Biochemist: The target is methylated-DNA--[protein]-cysteine S-methyltransferase from Gammaproteobacteria: MDDEFAQQLYAWLAQVPAGHVVTYGQLAALIGRPQGARWVGHRLSRLPPGSGLPWHRVVNASGRSSLPLDKGGSNRQLRLLQREGVVATAGRVSLKRYRWQP

The starting minibinder is: MSEKEYRKLLEEELEEFLKKNPPSEKQLKSWRKTLLKYYRTLRKLYKSSSPEMRRRVRRHLRIVLTTIKRIEKLEERRRRQ

Predicted structure:
Amino acid sequence: MDDEFAQQLYAWLAQVPAGHVVTYGQLAALIGRPQGARWVGHRLSRLPPGSGLPWHRVVNASGRSSLPLDKGGSNRQLRLLQREGVVATAGRVSLKRYRWQP
Amino acid sequence: MSEKEYRKLLEEELEEFLKKNPPSEKQLKSWRKTLLKYYRTLRKLYKSSSPEMRRRVRRHLRIVLTTIKRIEKLEERRRRQ
């Protein structure tokens, strides 16, 4: 069951386009596990940095980075987003402006 | 951003990260195993997907395979050092 949710998580995340973000809760809802935002966060924290999966496009509900320091932390995530045209103000990404609406 | 530009961005970012945080041989093996599982997951998704989704999944299959090869090369360099 967790492997099936992981498969759906990866599939949905792979579709998030550059210039957009999603939240952990949004991904959890898309995979059919709407209360699983923490599970999503934990799962994504285990991805290798070179997976090609756009983990950097995932932010928390306040539009802030939750990326652990051992993966480069908030600075690395925000730099990647900035290269895609997603601008953060005081460390927060505007969900009204940038959230992907599939 | 084109798909080629995105791949180049990911490559540059990975190299920068790895210079700052050189992974152990154990971490490289763990990453390779995780990428192989992700690859198998994408293959299953490909077979059950619409034509539009298949195109996106195929692109990720290429990225994952390329990354697995890079991880294998890094594992070889680690054993030499």

All structures and binding effects discussed here are computed, not measured.

What does L9Y+W31V do to the binder?

Structural biologist: Leu9, in binder helix 1, grazes the target's Leu80 and Arg83, while Trp31, in helix 2, rests on target Pro48 and Pro49. The modelled interface deteriorates, so the starting sequence remains the working design. No reliable pose emerges, and this pair alone cannot tell us which change is responsible.

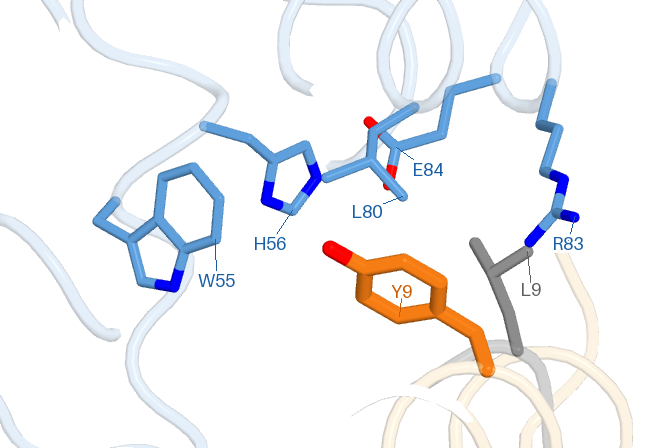
L9Y, with the old side chain gray, the new one orange, and target residues including Leu80 and Arg83 blue. Here and below, any dashes link polar atoms that lie close in one sampled model; the discussion ignores those that don't recur across predictions.

Biochemist: What about T34G+T41Q, in helix 2?

Structural biologist: Binder Thr34 lies against target Pro48, and binder Thr41 brushes target Gln7. This candidate is expected to be a weaker binder and is dropped. Its placement is uncertain; glycine may cost packing and helix stability, but the changes are not separated.

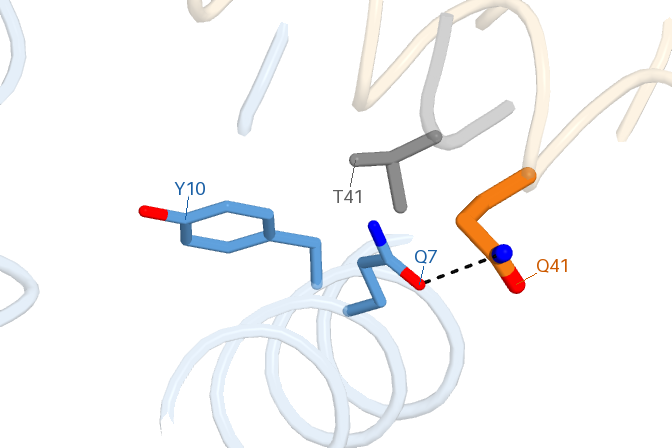
T41Q beside target Gln7 and Tyr10.

Biochemist: And W31V by itself?

Structural biologist: This replaces the ring covering target Pro48 and Pro49. The modelled interface deteriorates, with no dependable pose, so Trp31 stays. Aromatic faces stack well on proline, and valine is probably too short to substitute.

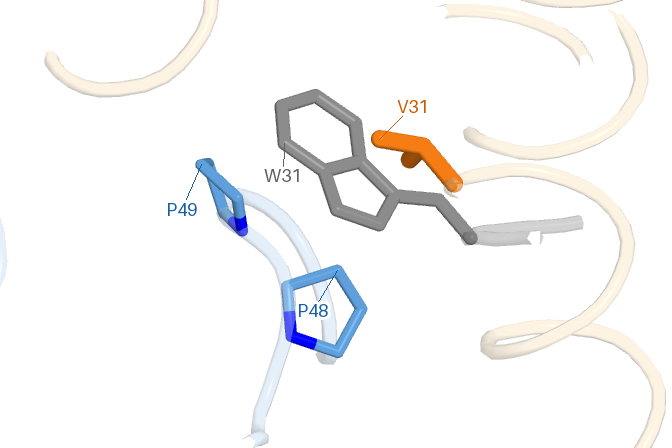
W31V with target Pro48 and Pro49.

Biochemist: How does M53Q fare, in helix 3?

Structural biologist: The methionine sits against target Gln15. Predicted binding is essentially unchanged, and we keep Met53. Glutamine only skims Gln15, suggesting that close packing here matters little.

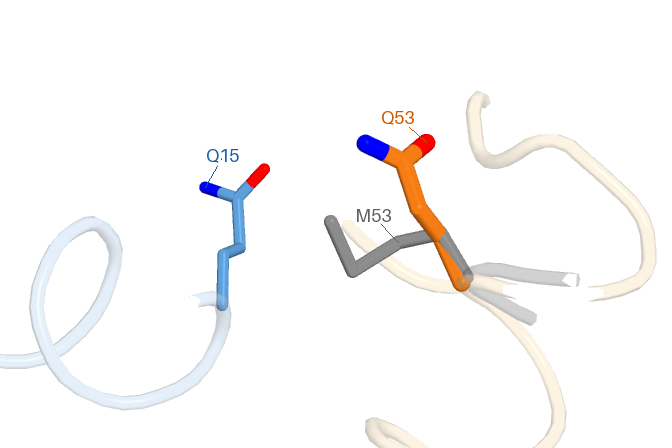
M53Q near target Gln15, with the old binder overlaid on the new pose.

Biochemist: What happens with L10Q, in helix 1?

Structural biologist: The leucine just reaches target Gly52. The modelled interface improves, and this becomes the working design. Glutamine touches Gly52 just as lightly, so the contacts don't explain the gain.

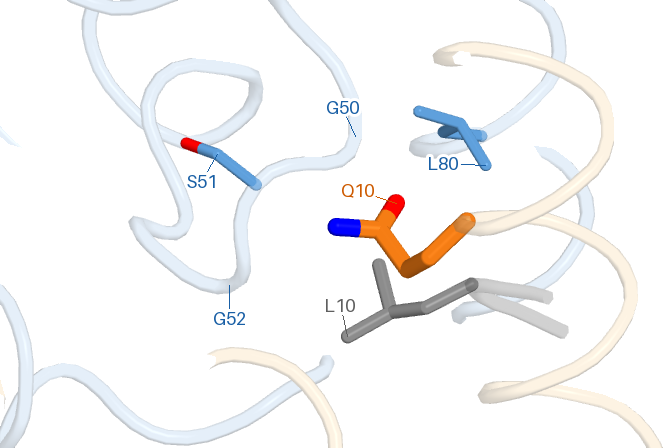
L10Q with target Gly50, Ser51, Gly52 and Leu80.

Biochemist: Suppose we add Y6F+L45V?

Structural biologist: Binder Tyr6, in helix 1, leans on target His56, and Leu45, in helix 2, on target Gln15. The candidate is expected to be a much weaker binder and is discarded. It has no trustworthy pose. Losing the hydroxyl, shortening the leucine, or both could be the cause.

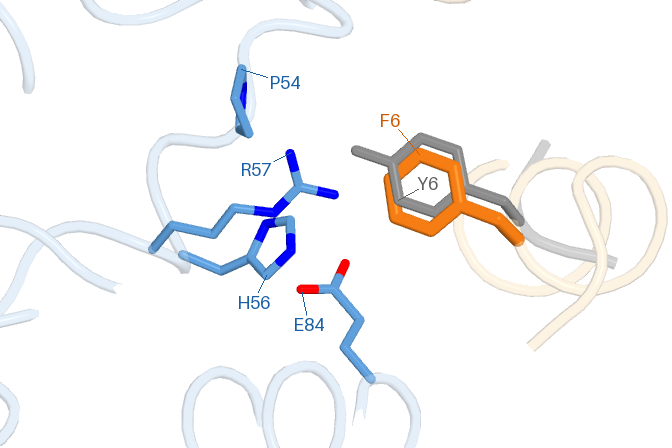
Y6F among target Pro54, His56, Arg57 and Glu84.

Biochemist: What about F17Y, in helix 1?

Structural biologist: The phenylalanine meets target Pro49. The modelled interface holds level, and the change is not adopted. Tyrosine keeps that contact, presumably because either ring suits proline. Elsewhere, binder Arg59 comes near the similarly charged target Arg57.

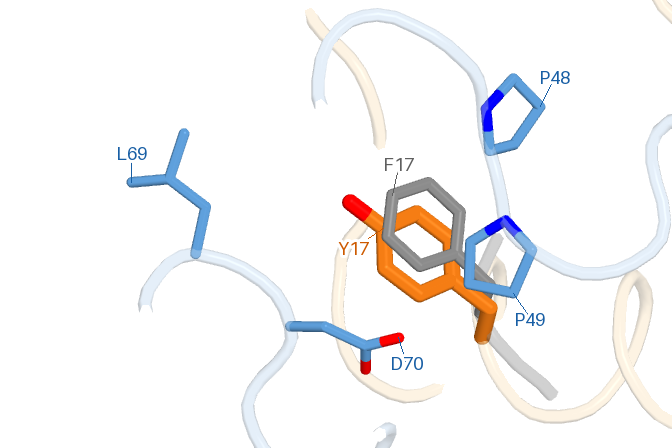
F17Y near target Pro48, Pro49 and Asp70.

Biochemist: And L9E?

Structural biologist: In the working design, binder Leu9 rests against target Arg83. Expected binding stays about the same, so leucine remains. Glutamate forms salt bridges with target Arg76 and Arg83 and contacts Leu80, but the cost of stripping water from the charges may cancel the benefit.

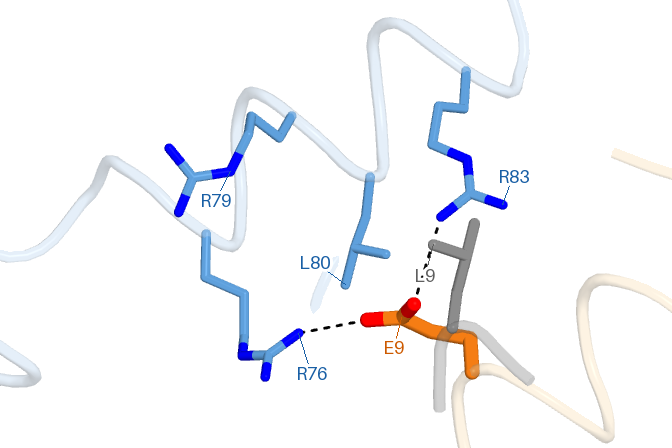
L9E with target Arg76, Arg79, Leu80 and Arg83.

Biochemist: What does L14F do, further along helix 1?

Structural biologist: The leucine lies against target Gly50. The modelled interface is no better or worse, and Leu14 stays. Phenylalanine reaches target Pro49 as well as Gly50, so there seems to be room for bulk but little reward.

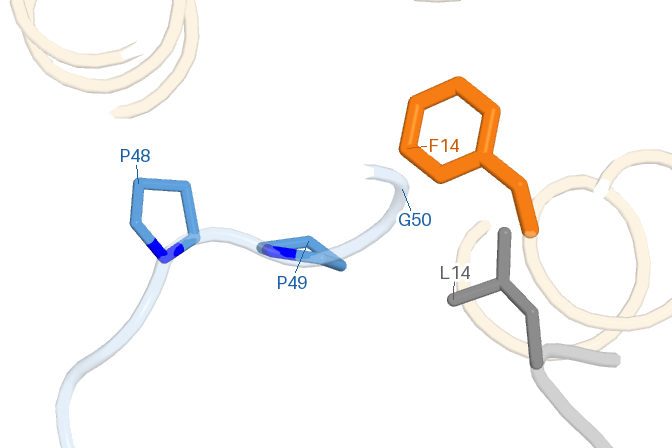
L14F beside target Pro48, Pro49 and Gly50.

Biochemist: How about W31F?

Structural biologist: Binder Trp31 now sits on target Pro48. We expect a weaker binder and keep tryptophan. Phenylalanine still meets Pro48, while binder Thr41 loses its hydrogen bond to target Gln7. Taken with the valine result, this suggests that the large indole helps seat helix 2 in a way smaller side chains cannot.

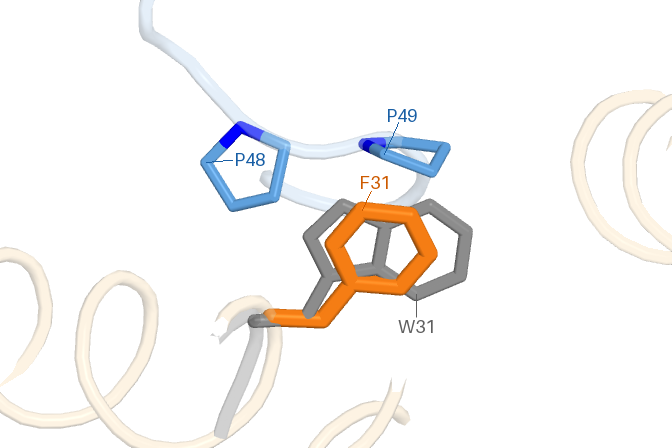
W31F at target Pro48 and Pro49, with the old binder overlaid on the new pose.

Biochemist: And K20E, in helix 1?

Structural biologist: The lysine has no lasting contact with the target. Here the modelled interface improves, and the change joins the working design. Glutamate pairs with target Arg76, so the charge reversal probably complements that arginine-rich surface. Binder Thr41 also gains packing against target Tyr10 and loses its hydrogen bond to Gln7.

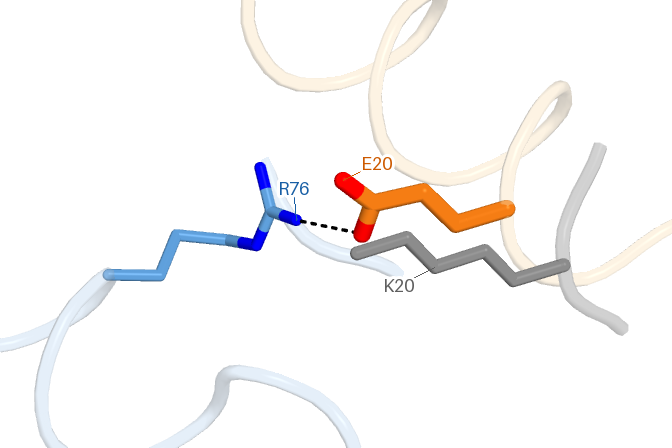
K20E with target Arg76.

Biochemist: What comes of T41V?

Structural biologist: The threonine contacts Tyr10 and Ala11 on a target helix. This candidate is expected to be a stronger binder and is carried forward. Valine retains both contacts and adds target Gln7. Exchanging a hydroxyl for a methyl preserves the shape and likely suits this largely nonpolar patch.

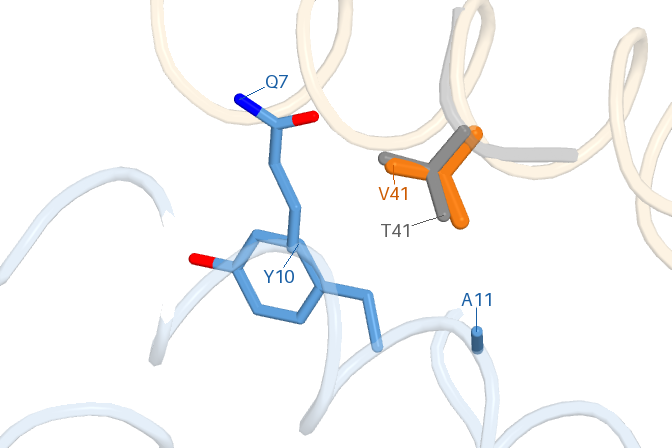
T41V against target Gln7, Tyr10 and Ala11.

Biochemist: What about F17Y+T67V?

Structural biologist: Binder Phe17 now touches target Pro48, Pro49 and Asp70. Thr67, in helix 3, lies against target Ser51 and hydrogen-bonds to its backbone. The modelled interface improves, and both changes are kept. Tyr17 holds the prolines but loses Asp70, Val67 meets Ser51 without the hydrogen bond, and binder Tyr6 regains contact with target His56. The earlier neutral F17Y result points toward valine or the combination, but the working design has changed since then.

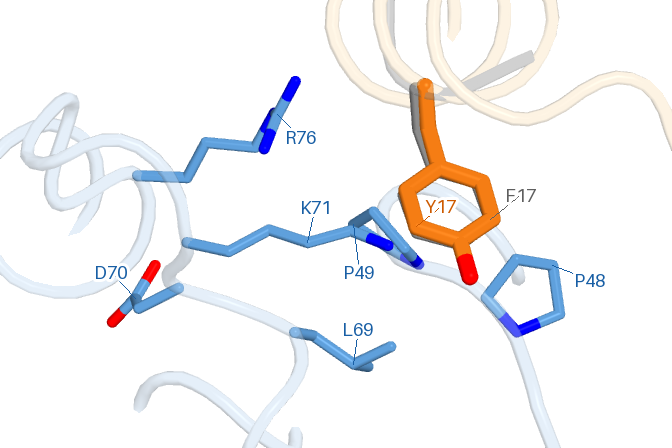
F17Y with target residues including Pro48, Pro49 and Asp70.

Biochemist: How does Y38F fare, in helix 2?

Structural biologist: The tyrosine nestles against target Tyr10, Gly52 and Leu53, hydrogen-bonding to the Gly52 backbone. The prediction is a weaker binder, so Tyr38 stays. Phenylalanine preserves the packing, and binder Leu35 gains contact with target Ser51, leaving the lost hydrogen bond as the likely cause.

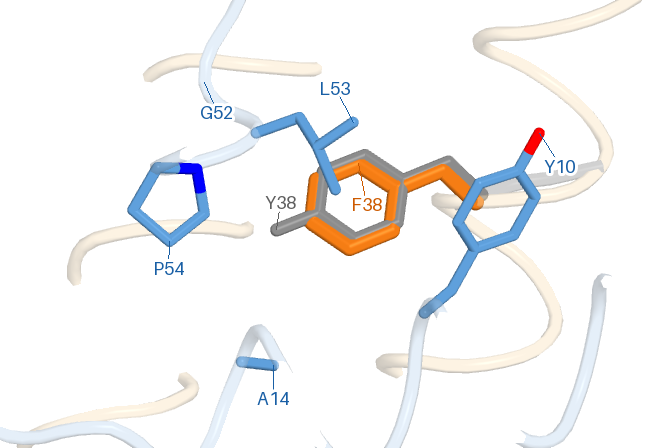
Y38F with target residues including Tyr10, Gly52 and Leu53.

Biochemist: And V64K, in helix 3?

Structural biologist: The valine rests on target Gly52. The modelled interface deteriorates sharply, and the change is rejected. There is no credible pose to inspect, but a long, charged side chain may not fit so close to the target's loop.

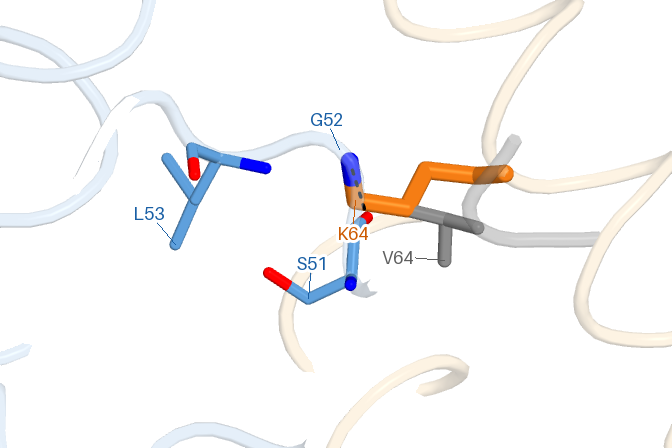
V64K beside target Ser51, Gly52 and Leu53.

Biochemist: What does E13M+V41I do?

Structural biologist: Binder Glu13, in helix 1, lies against target Arg76 and Leu80 and forms salt bridges with Arg76 and Arg79. Binder Val41 touches target Gln7, Tyr10 and Ala11. The modelled interface deteriorates, so neither change is kept. Met13 meets target Pro49 and Leu80 without the bridges, while Ile41 keeps valine's partners. Binder Glu20 gains a bridge to target Lys71, and binder Thr34 reaches target Tyr10. Losing the arginine pairing is a plausible cause, though isoleucine's bulk could contribute.

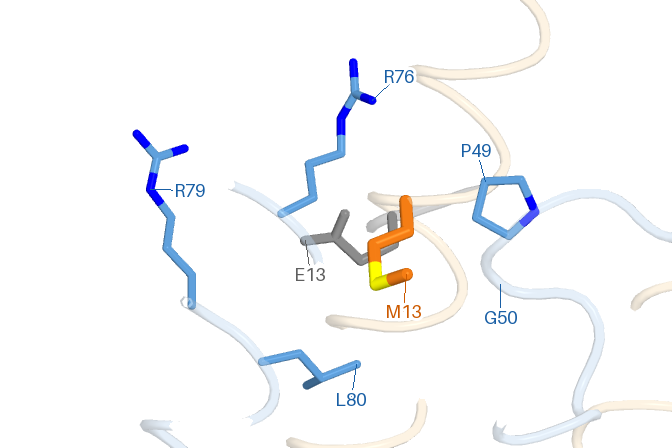
E13M with target residues including Pro49, Arg76, Arg79 and Leu80.

Biochemist: And L14G?

Structural biologist: Binder Leu14 now covers target Pro48 and Gly50. A far weaker binder is expected, with no reliable pose, so leucine stays. Since phenylalanine is tolerated, the position probably needs hydrophobic bulk, and glycine may also loosen the helix.

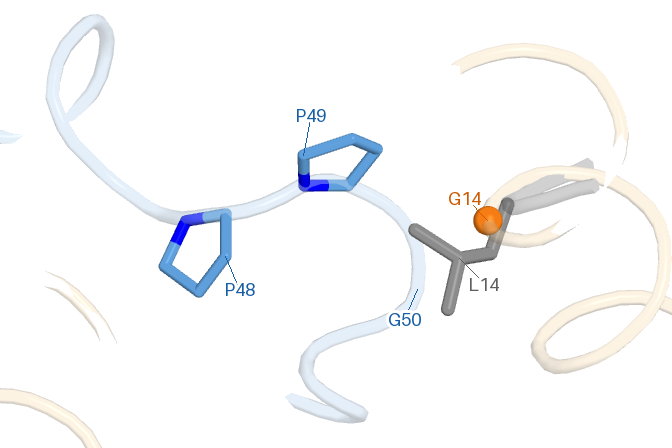
L14G near target Pro48, Pro49 and Gly50.

Biochemist: Which design comes out best overall?

Structural biologist: The one carrying L10Q+F17Y+K20E+T41V+T67V. It is expected to be a much stronger binder than the starting design, and its interface is predicted with confidence: MSEKEYRKLQEEELEEYLKENPPSEKQLKSWRKTLLKYYRVLRKLYKSSSPEMRRRVRRHLRIVLTVIKRIEKLEERRRRQ

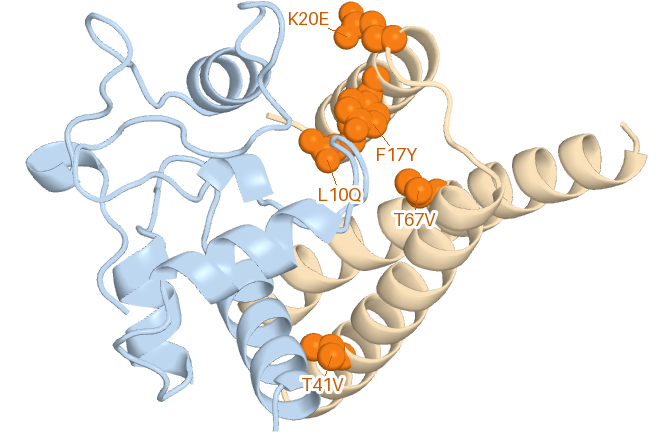
The final complex, with the target pale blue, the binder pale orange and side chains that differ from the start as orange spheres.

Biochemist: So what does this target want from a binder?

Structural biologist: The predictions favor hydrophobic and aromatic cover for the target loop from Leu47 to Pro54. On the binder, that means tryptophan at 31, leucine or phenylalanine at 14, an aromatic ring at 17, and compact valines at 64 and, alongside Tyr17, at 67. Tyrosine is preferred at 38, where its hydroxyl can reach the loop's backbone, and glutamine at 10, for unclear reasons.

They also favor valine at binder position 41, against target Tyr10 and Ala11, and glutamate at 20 and probably 13, facing the target's Arg76 and Arg79 patch. Another glutamate at 9 brings no predicted gain, so a new salt bridge is no guarantee. Binder Arg56 and His60 hydrogen-bond to the target backbone in the final model, though no candidate tests them.

The predictions argue against shrinking binder Trp31, placing glycine at 14, removing the hydroxyl at 38 or putting lysine at 64. They also disfavor Y6F+L45V, T34G+T41Q and E13M+V41I as pairs, without settling which member is to blame.